The target is a bacterial conjugal transfer protein.

Target sequence: MKNDIDISALHTTPLGLDRIRRNLQLPGSADVVALCRGIVCDSTALIERKGKNWYITARQIKITVNAGSHTIITAKKSE

Starting nanobody (VHH), numbered sequentially along the chain: QWQLVESGGGLVQAGGSLRLSCTASGFGDNILFMGWYRQTAGNEREWVAFIFSSGNTNYADSVKGRFTISRDNAKNTVYLQMNSLKPEDTAVYYCATYVTTSSDPRFYWGQGTPVTVSS

The predicted pose of the binder on its target:
Amino acid sequence: MKNDIDISALHTTPLGLDRIRRNLQLPGSADVVALCRGIVCDSTALIERKGKNWYITARQIKITVNAGSHTIITAKKSE
Amino acid sequence: QWQLVESGGGLVQAGGSLRLSCTASGFGDNILFMGWYRQTAGNEREWVAFIFSSGNTNYADSVKGRFTISRDNAKNTVYLQMNSLKPEDTAVYYCATYVTTSSDPRFYWGQGTPVTVSS
Repeated sequence: MKNDIDISALHTTPLGLDRIRRNLQLPGSADVVALCRGIVCDSTALIERKGKNWYITARQIKITVNAGSHTIITAKKSE
Repeated sequence: QWQLVESGGGLVQAGGSLRLSCTASGFGDNILFMGWYRQTAGNEREWVAFIFSSGNTNYADSVKGRFTISRDNAKNTVYLQMNSLKPEDTAVYYCATYVTTSSDPRFYWGQGTPVTVSS
């Protein structure tokens, strides 16, 4: 697990859910937060803090998390 | 060519148990997570349980405490142990895997295995 991110606190907004589902081509019932938790916990994850956000890259997916609120702002395919 | 091979479905009385299995091949080391969705007629596929390459598990609230997902690390095989089955668990259960590549991360789906829980 990564030291500075509280996995259990990760959450997103209704708009974040819709955005992430579209970006990652997920079915409408997909548990977006569970997917993002799995990526953050991936052993290959590179985690960087820039300003108020964490940026997590693993498995060709990039996740942006507000560090203070633990809100998943977005997730998208890398590159 | 990739394959997702499901087994273990069938007919069972309420309160009974079934164990589903799914083996993935042809995806290389690109599987991020594997698990199960289910679908009743006229509805979208519903998330059931997933296990990530990290070993973390996630369950839909409707199955927590009754279903357990596990993985055989050597064989890219996941198992869904379904206990205390209810008529509302009746559905076609689809093995699903989210596979990441450099160009197109997406879900891949099995053909489905029917589960019927009678009262």

All structures and binding outcomes here are computed, and would need experiments to confirm them.

## Variant 1

Leu32Trp+Ser54Met+Tyr98Met is predicted to make a poorer binder than the starting design. Originally, Leu32 in CDR1 rests against target Ile39 and Arg59, and Ser54 in CDR2 grazes target Cys41. Tyr98 in CDR3 hydrogen-bonds to the backbone of target Leu24 and lies against Leu26 and Ile61. The variant has no reliable placement on the target, and the loss cannot be assigned to any one mutation.

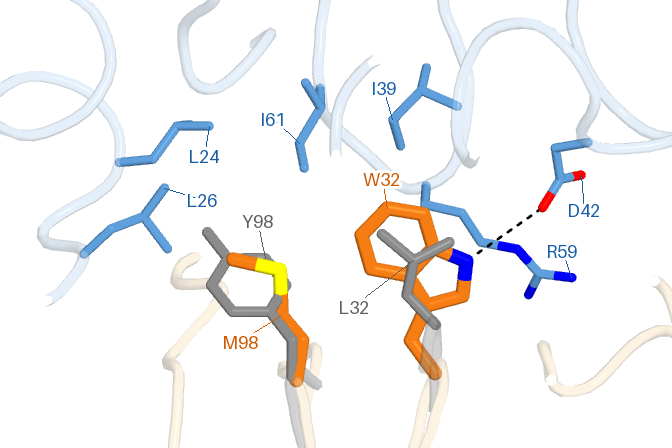
Leu32Trp+Tyr98Met is shown with old side chains in gray, new ones in orange, and target residues including Leu24, Ile39 and Arg59 in blue. Dashes in these pictures mark polar contacts in a single prediction; some don't hold up in repeat predictions, and the text doesn't count them.

## Variant 2

The prediction for Ser53Arg+Asn58Ile+Thr100Val places it above the starting design, and all three mutations are carried forward. In CDR2, Ile58 extends the old contact with target Ala34 to Leu35. In CDR3, Val100 meets target Gln60 and Ile61, whereas threonine lies against Arg59. Both put nonpolar side chains beside nonpolar target residues, which may explain the gain.

There are apparent costs: Arg53 trades a hydrogen bond to target Arg59 for a contact between like charges, and binder Asp104 loses its salt bridge to target Lys77.

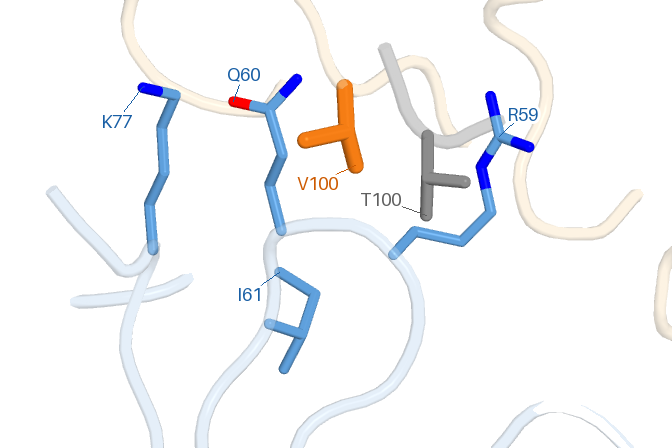
Thr100Val is shown with target Arg59, Gln60, Ile61 and Lys77.

## Variant 3

Arg53Ser+Asn56Phe+Ile58Leu is predicted to be roughly affinity-neutral and is not kept. Within CDR2, Ser53 regains its hydrogen bond to target Arg59, and Phe56 settles against target Gly38 and Cys41, which asparagine only brushes. Leu58 keeps target Ala34 but loses Leu35, as does binder Phe50. The gains and losses may cancel.

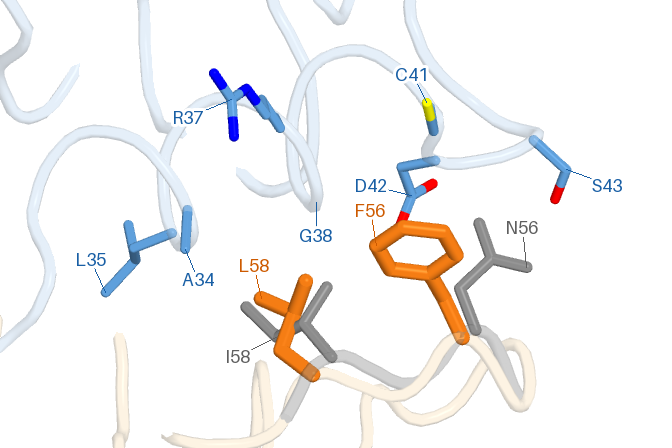
Asn56Phe+Ile58Leu is shown with target Ala34, Leu35, Gly38 and Cys41.

## Variant 4

With Arg53Ser alone, modelled binding appears about the same, so Arg53 stays. A hydrogen bond to target Arg59 seems worth about as much as arginine's packing, with its charge repulsion. This suggests that the gain in variant 2 comes from Asn58Ile, Thr100Val or both.

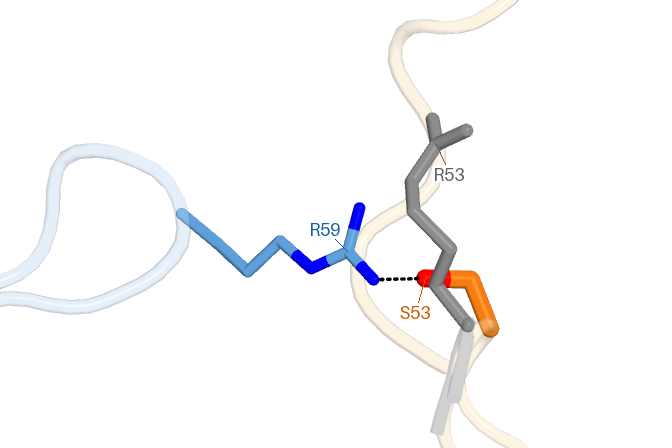
Arg53Ser is shown beside target Arg59.

## Variant 5

The binder bearing Phe33Pro is expected to hold the target far less well than the best design so far. Phe33 in CDR1 lies against Leu35 on a target helix. Proline removes the aromatic ring and constrains the backbone, and either change could explain why no dependable complex emerges.

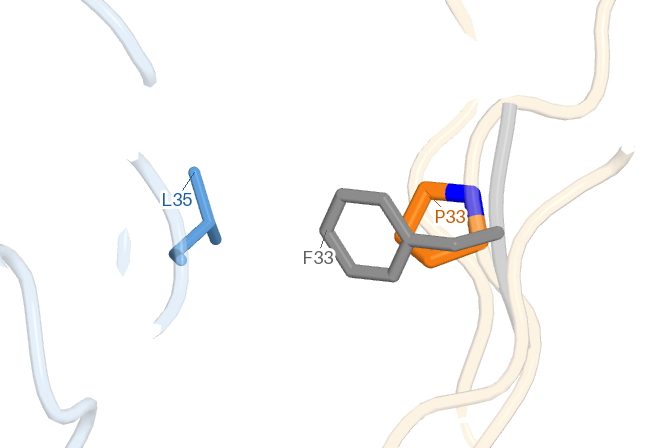
Phe33Pro is laid onto the earlier pose beside target Leu35.

## Variant 6

If Phe52His is applied, predicted binding drops sharply. Phe52 in CDR2 covers target Gly38 and Ile39, where glycine's lack of a side chain should let a flat ring come close. The smaller, more polar histidine probably suits this patch poorly, though the variant's placement is too uncertain to show its contacts.

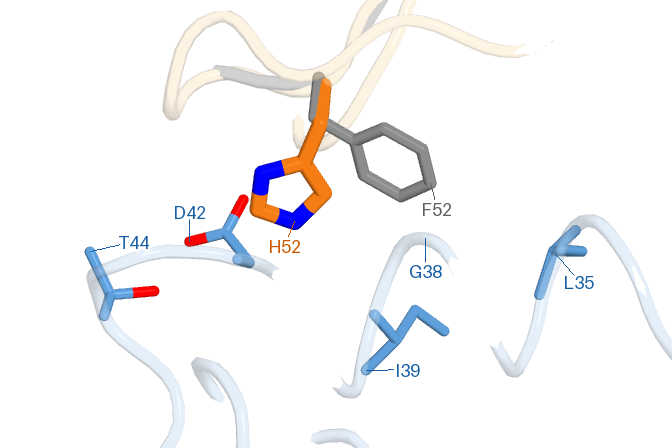
Phe52His is overlaid on the earlier pose with target Leu35, Gly38 and Ile39.

## Variant 7

Val100Phe gives a poorer predicted binder than the best design so far. Val100 fits against target Gln60 and Ile61, and a phenyl ring may be too bulky there. No trustworthy pose is available to check that explanation.

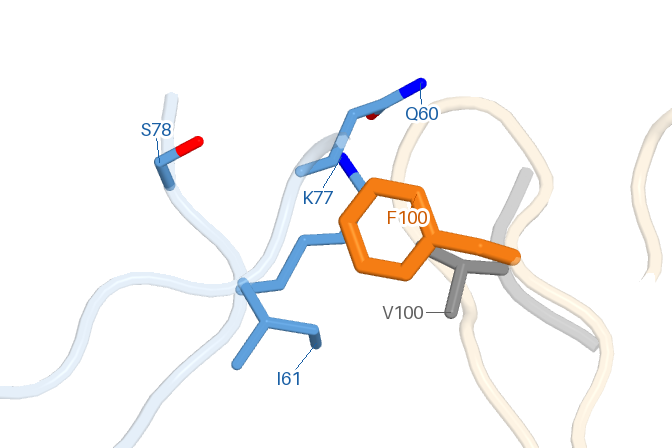
Val100Phe is laid onto the earlier pose near target Gln60, Ile61 and Lys77.

## Variant 8

Modelling places Phe107Leu above the best design so far, and it is carried forward. Both side chains at this CDR3 position touch target Leu26 and Pro27, so the contacts do not explain the gain. The smaller leucine may simply fit the target loop more comfortably.

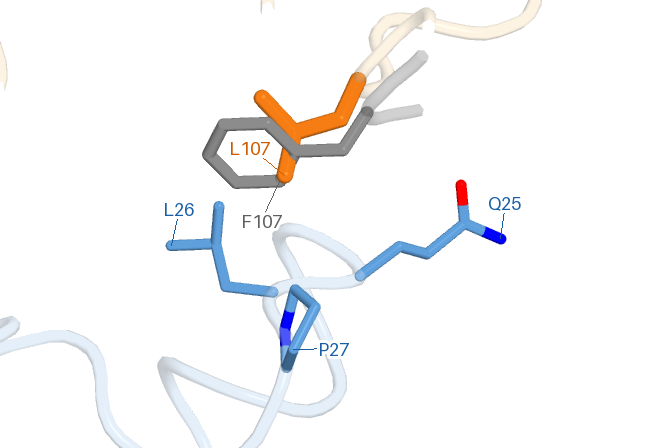
Phe107Leu is shown with target Gln25, Leu26 and Pro27.

## Variant 9

Phe33Val+Arg53Ser+Ile58Asn is computed to be strongly affinity-reducing. Binder Phe33 and Ile58 both touch target Leu35, and the mutations shrink one and make the other polar, leaving the binding mode unresolved. Since Arg53Ser alone is neutral in variant 4, poorer coverage of the target helix is the likelier cause.

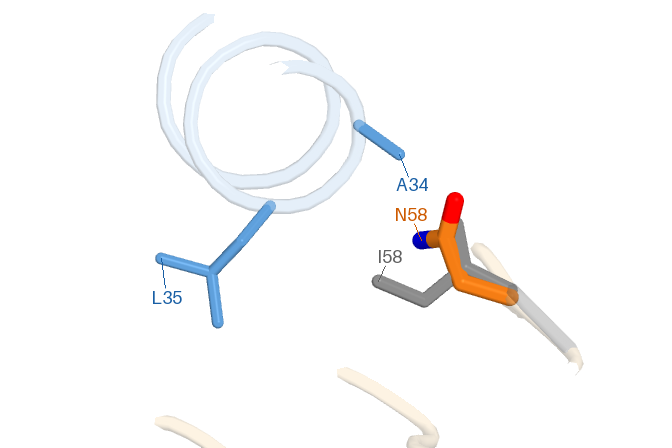
Ile58Asn is overlaid on the earlier pose with target Ala34 and Leu35.

## Variant 10

In the presence of Tyr98Phe, predicted binding is diminished. The mutation removes the hydroxyl that bonds to the backbone of target Leu24. The binder shifts, taking the ring from target Leu24 and Leu26 to Asp31 and Leu35, while framework Tyr37 leaves target Pro27 to hydrogen-bond with Asp31. The lost hydroxyl therefore seems to help hold the binder in register.

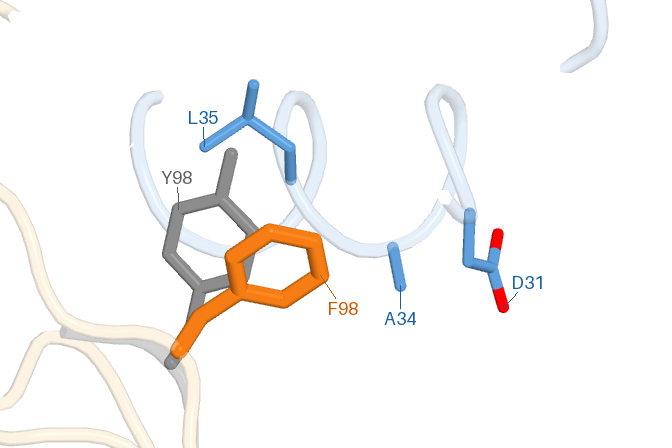
Tyr98Phe is shown with target Asp31, Ala34 and Leu35, the old binder laid onto the new pose.

## Variant 11

The binder bearing Arg53Trp is predicted to bind far more weakly than the best design so far. Tryptophan removes the like-charge pairing and touches target Asp42 as well as Arg59. However, binder Leu32, Ile58 and Leu107 lose target Ile39, Leu35 and Leu26, respectively. Accommodating the rigid ring may loosen hydrophobic packing across the interface.

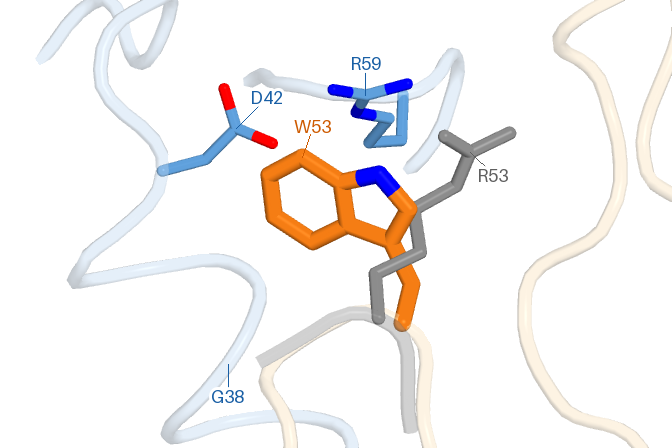
Arg53Trp is shown with target Gly38, Asp42 and Arg59, the old binder laid onto the new pose.

## Variant 12

If Leu32His is introduced, binding is expected to fall steeply. Leu32 sits against target Ile39 and Arg59, and a polar ring is probably a poor partner for isoleucine and for arginine's hydrocarbon stem. The histidine's own contacts remain uncertain.

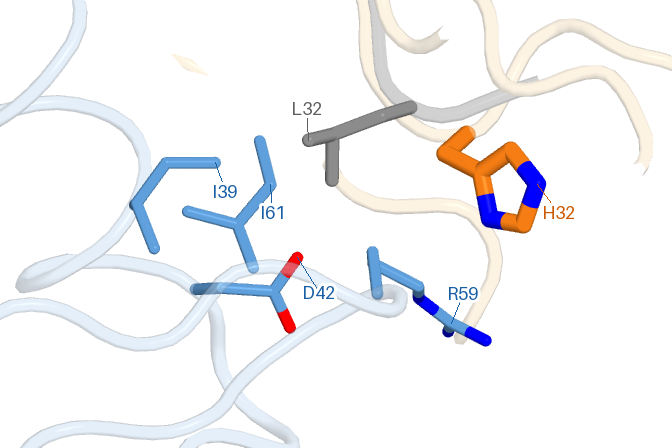
Leu32His is shown with target Ile39, Asp42, Arg59 and Ile61.

## Variant 13

Phe33Tyr+Tyr98Leu+Val100Glu is modelled as a much poorer binder than the best design so far. It adds a hydroxyl to the ring facing target Leu35, removes the group that bonds to target Leu24, and puts a charge where valine meets target Arg59, Gln60 and Ile61. Any of these could hurt, and without a credible pose there is no evidence that glutamate pairs with Arg59.

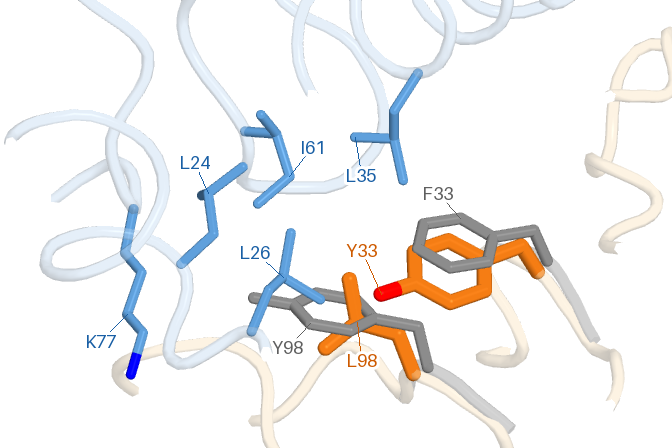
Phe33Tyr+Tyr98Leu is laid onto the earlier pose with target Leu24, Leu26, Leu35 and Ile61.

## Variant 14

The calculation puts Arg53Ser+Arg106Gln+Leu107Phe below the best design so far. Ser53 only skims target Arg59, and Gln106 in CDR3 gives up a faint contact with target Gln25. Phe107 keeps target Leu26 and Pro27 but undoes the favorable mutation of variant 8. That reversal is a plausible cause, although Arg106Gln may contribute.

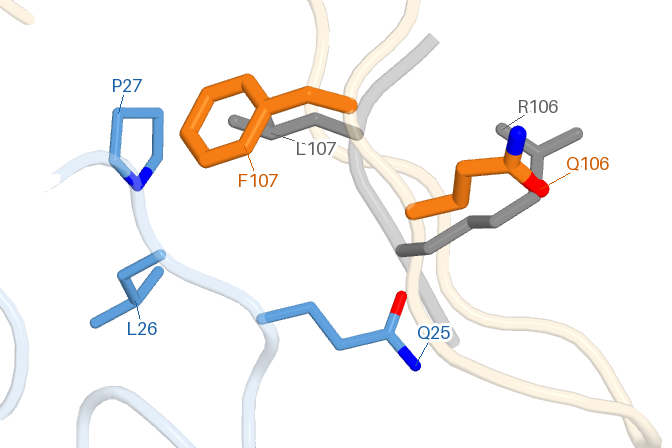
Arg106Gln+Leu107Phe is shown with target Gln25, Leu26 and Pro27.

## Variant 15

Ser54Gly is predicted to be strongly affinity-enhancing and is carried forward. Ser54 has no consistent contact, whereas Gly54 hydrogen-bonds through its backbone to target Asp42 and Ser43. Glycine allows backbone angles that other residues disfavor, which probably lets CDR2 approach this target loop. Elsewhere, binder Leu32 exchanges target Ile39 for Ala58, and framework Arg45 gains a backbone hydrogen bond to target Ser29.

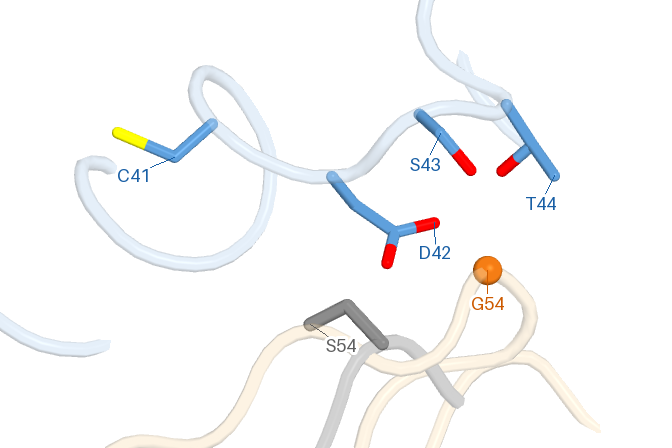
Ser54Gly is shown with target Cys41, Asp42, Ser43 and Thr44.

## Variant 16

With Arg53Ser+Asp104Gly+Leu107Phe, computed binding appears diminished. Ser53 hydrogen-bonds to target Arg59, and Phe107 reaches target Leu26 as well as Pro27. However, Gly104 in CDR3 forfeits aspartate's hydrogen bond to target Gln25, and binder Ser102 loses its backbone bond to target Lys77. A looser CDR3, the return of phenylalanine or both could be responsible.

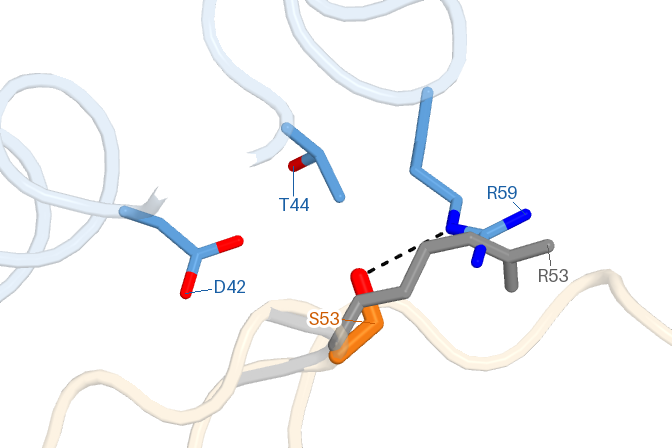
Arg53Ser is shown with target Asp42, Thr44 and Arg59.

## Variant 17

The binder bearing Phe33Ala+Arg53Ser+Pro105Ile is expected to grip the target far less well than the best design so far. Ile105 in CDR3 reaches target Leu24, Leu26 and Ile61 instead of proline's partner Lys77, and Ser53 bonds to target Arg59. Ala33, however, loses target Leu35, and binder Asp29 and Tyr37 lose their contacts with target Arg59 and Pro27. The result fits the other Phe33 replacements, though that mutation is not isolated here.

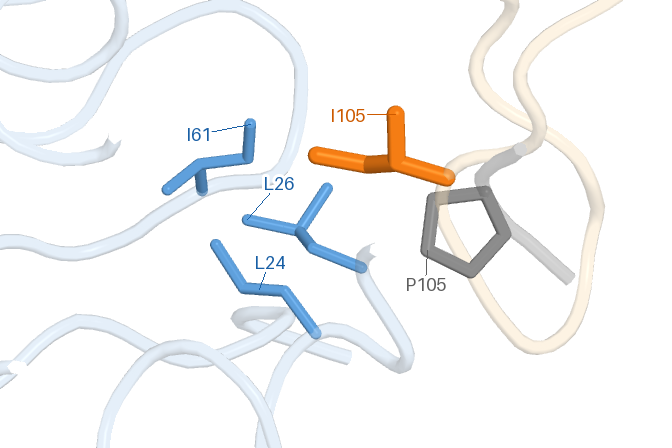
Pro105Ile is shown with target Leu24, Leu26 and Ile61, the old binder laid onto the new pose.

## Variant 18

If Arg53Ser+Pro105Ile+Leu107Phe is applied, predicted binding goes down. Ser53 again bonds to target Arg59, Ile105 keeps target Lys77 and adds Leu24, and Phe107 adds target Leu26. Meanwhile, binder Leu32, Trp47 and Phe52 lose target Ala58, Ala34 and Asp42, respectively. The drop is smaller than in variant 17, consistent with the value of keeping Phe33, and may partly reflect the reversal at position 107.

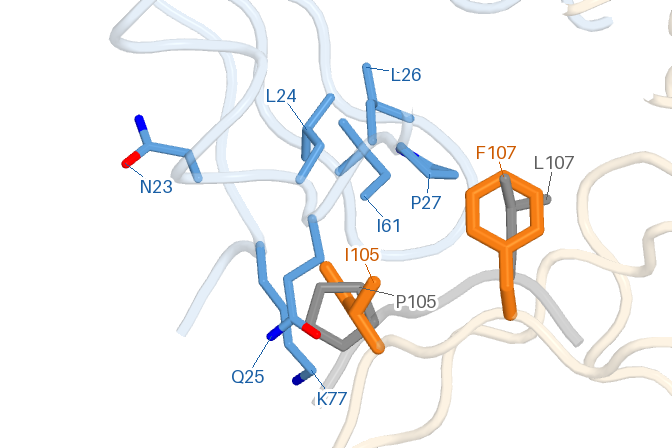
Pro105Ile+Leu107Phe is shown with target Leu24, Leu26, Pro27 and Lys77.

## The final design

The best design overall is variant 15, which carries Ser53Arg+Ser54Gly+Asn58Ile+Thr100Val+Phe107Leu. It is predicted to bind far better than the start, and its interface is modelled with confidence.

Final sequence: QWQLVESGGGLVQAGGSLRLSCTASGFGDNILFMGWYRQTAGNEREWVAFIFRGGNTIYADSVKGRFTISRDNAKNTVYLQMNSLKPEDTAVYYCATYVVTSSDPRLYWGQGTPVTVSS

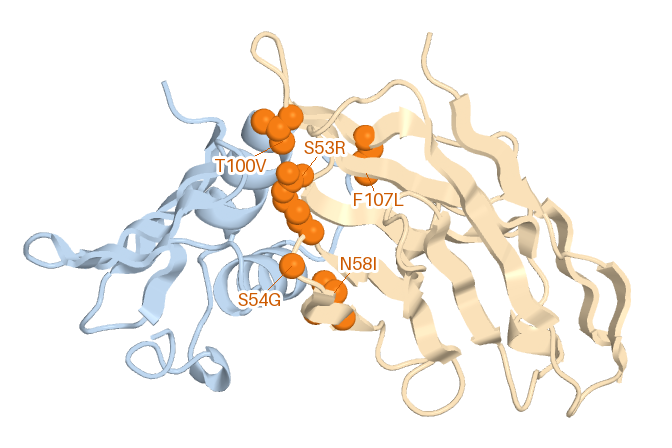
The final complex is shown with the target in pale blue, the binder in pale orange and the mutated side chains as orange spheres.

## What the target wants from a binder

The predictions favor hydrophobic cover for the target helix around Leu35, Gly38 and Ile39, supplied by binder Phe33, Phe50 and Phe52. Nearby, binder Leu32 and Val100 provide compact nonpolar side chains against target Arg59 and Ile61. Ile58 and Val100 arrive together, so neither earns separate credit, and Ile58 is not among the final contacts. For the target stretch from Leu24 to Pro27, the preferred residues are tyrosine at 98, with its hydrogen-bonding hydroxyl, and leucine over phenylalanine at 107.

Backbone contacts also matter in the models. Glycine at 54 gives the largest predicted gain, and binder Gly54, Gly55 and Asn56 all bond to target Asp42. Binder Asp29, Arg45 and Ser102 add backbone bonds to target Arg59, Ser29 and Lys77, respectively.

The predictions argue against histidine at binder positions 32 or 52, replacing Phe33, removing the Tyr98 hydroxyl, and phenylalanine at 100. Position 53 accepts serine or arginine when tested alone, but not tryptophan. Added local packing repeatedly comes with lost contacts elsewhere, so each mutation is best judged across the whole interface.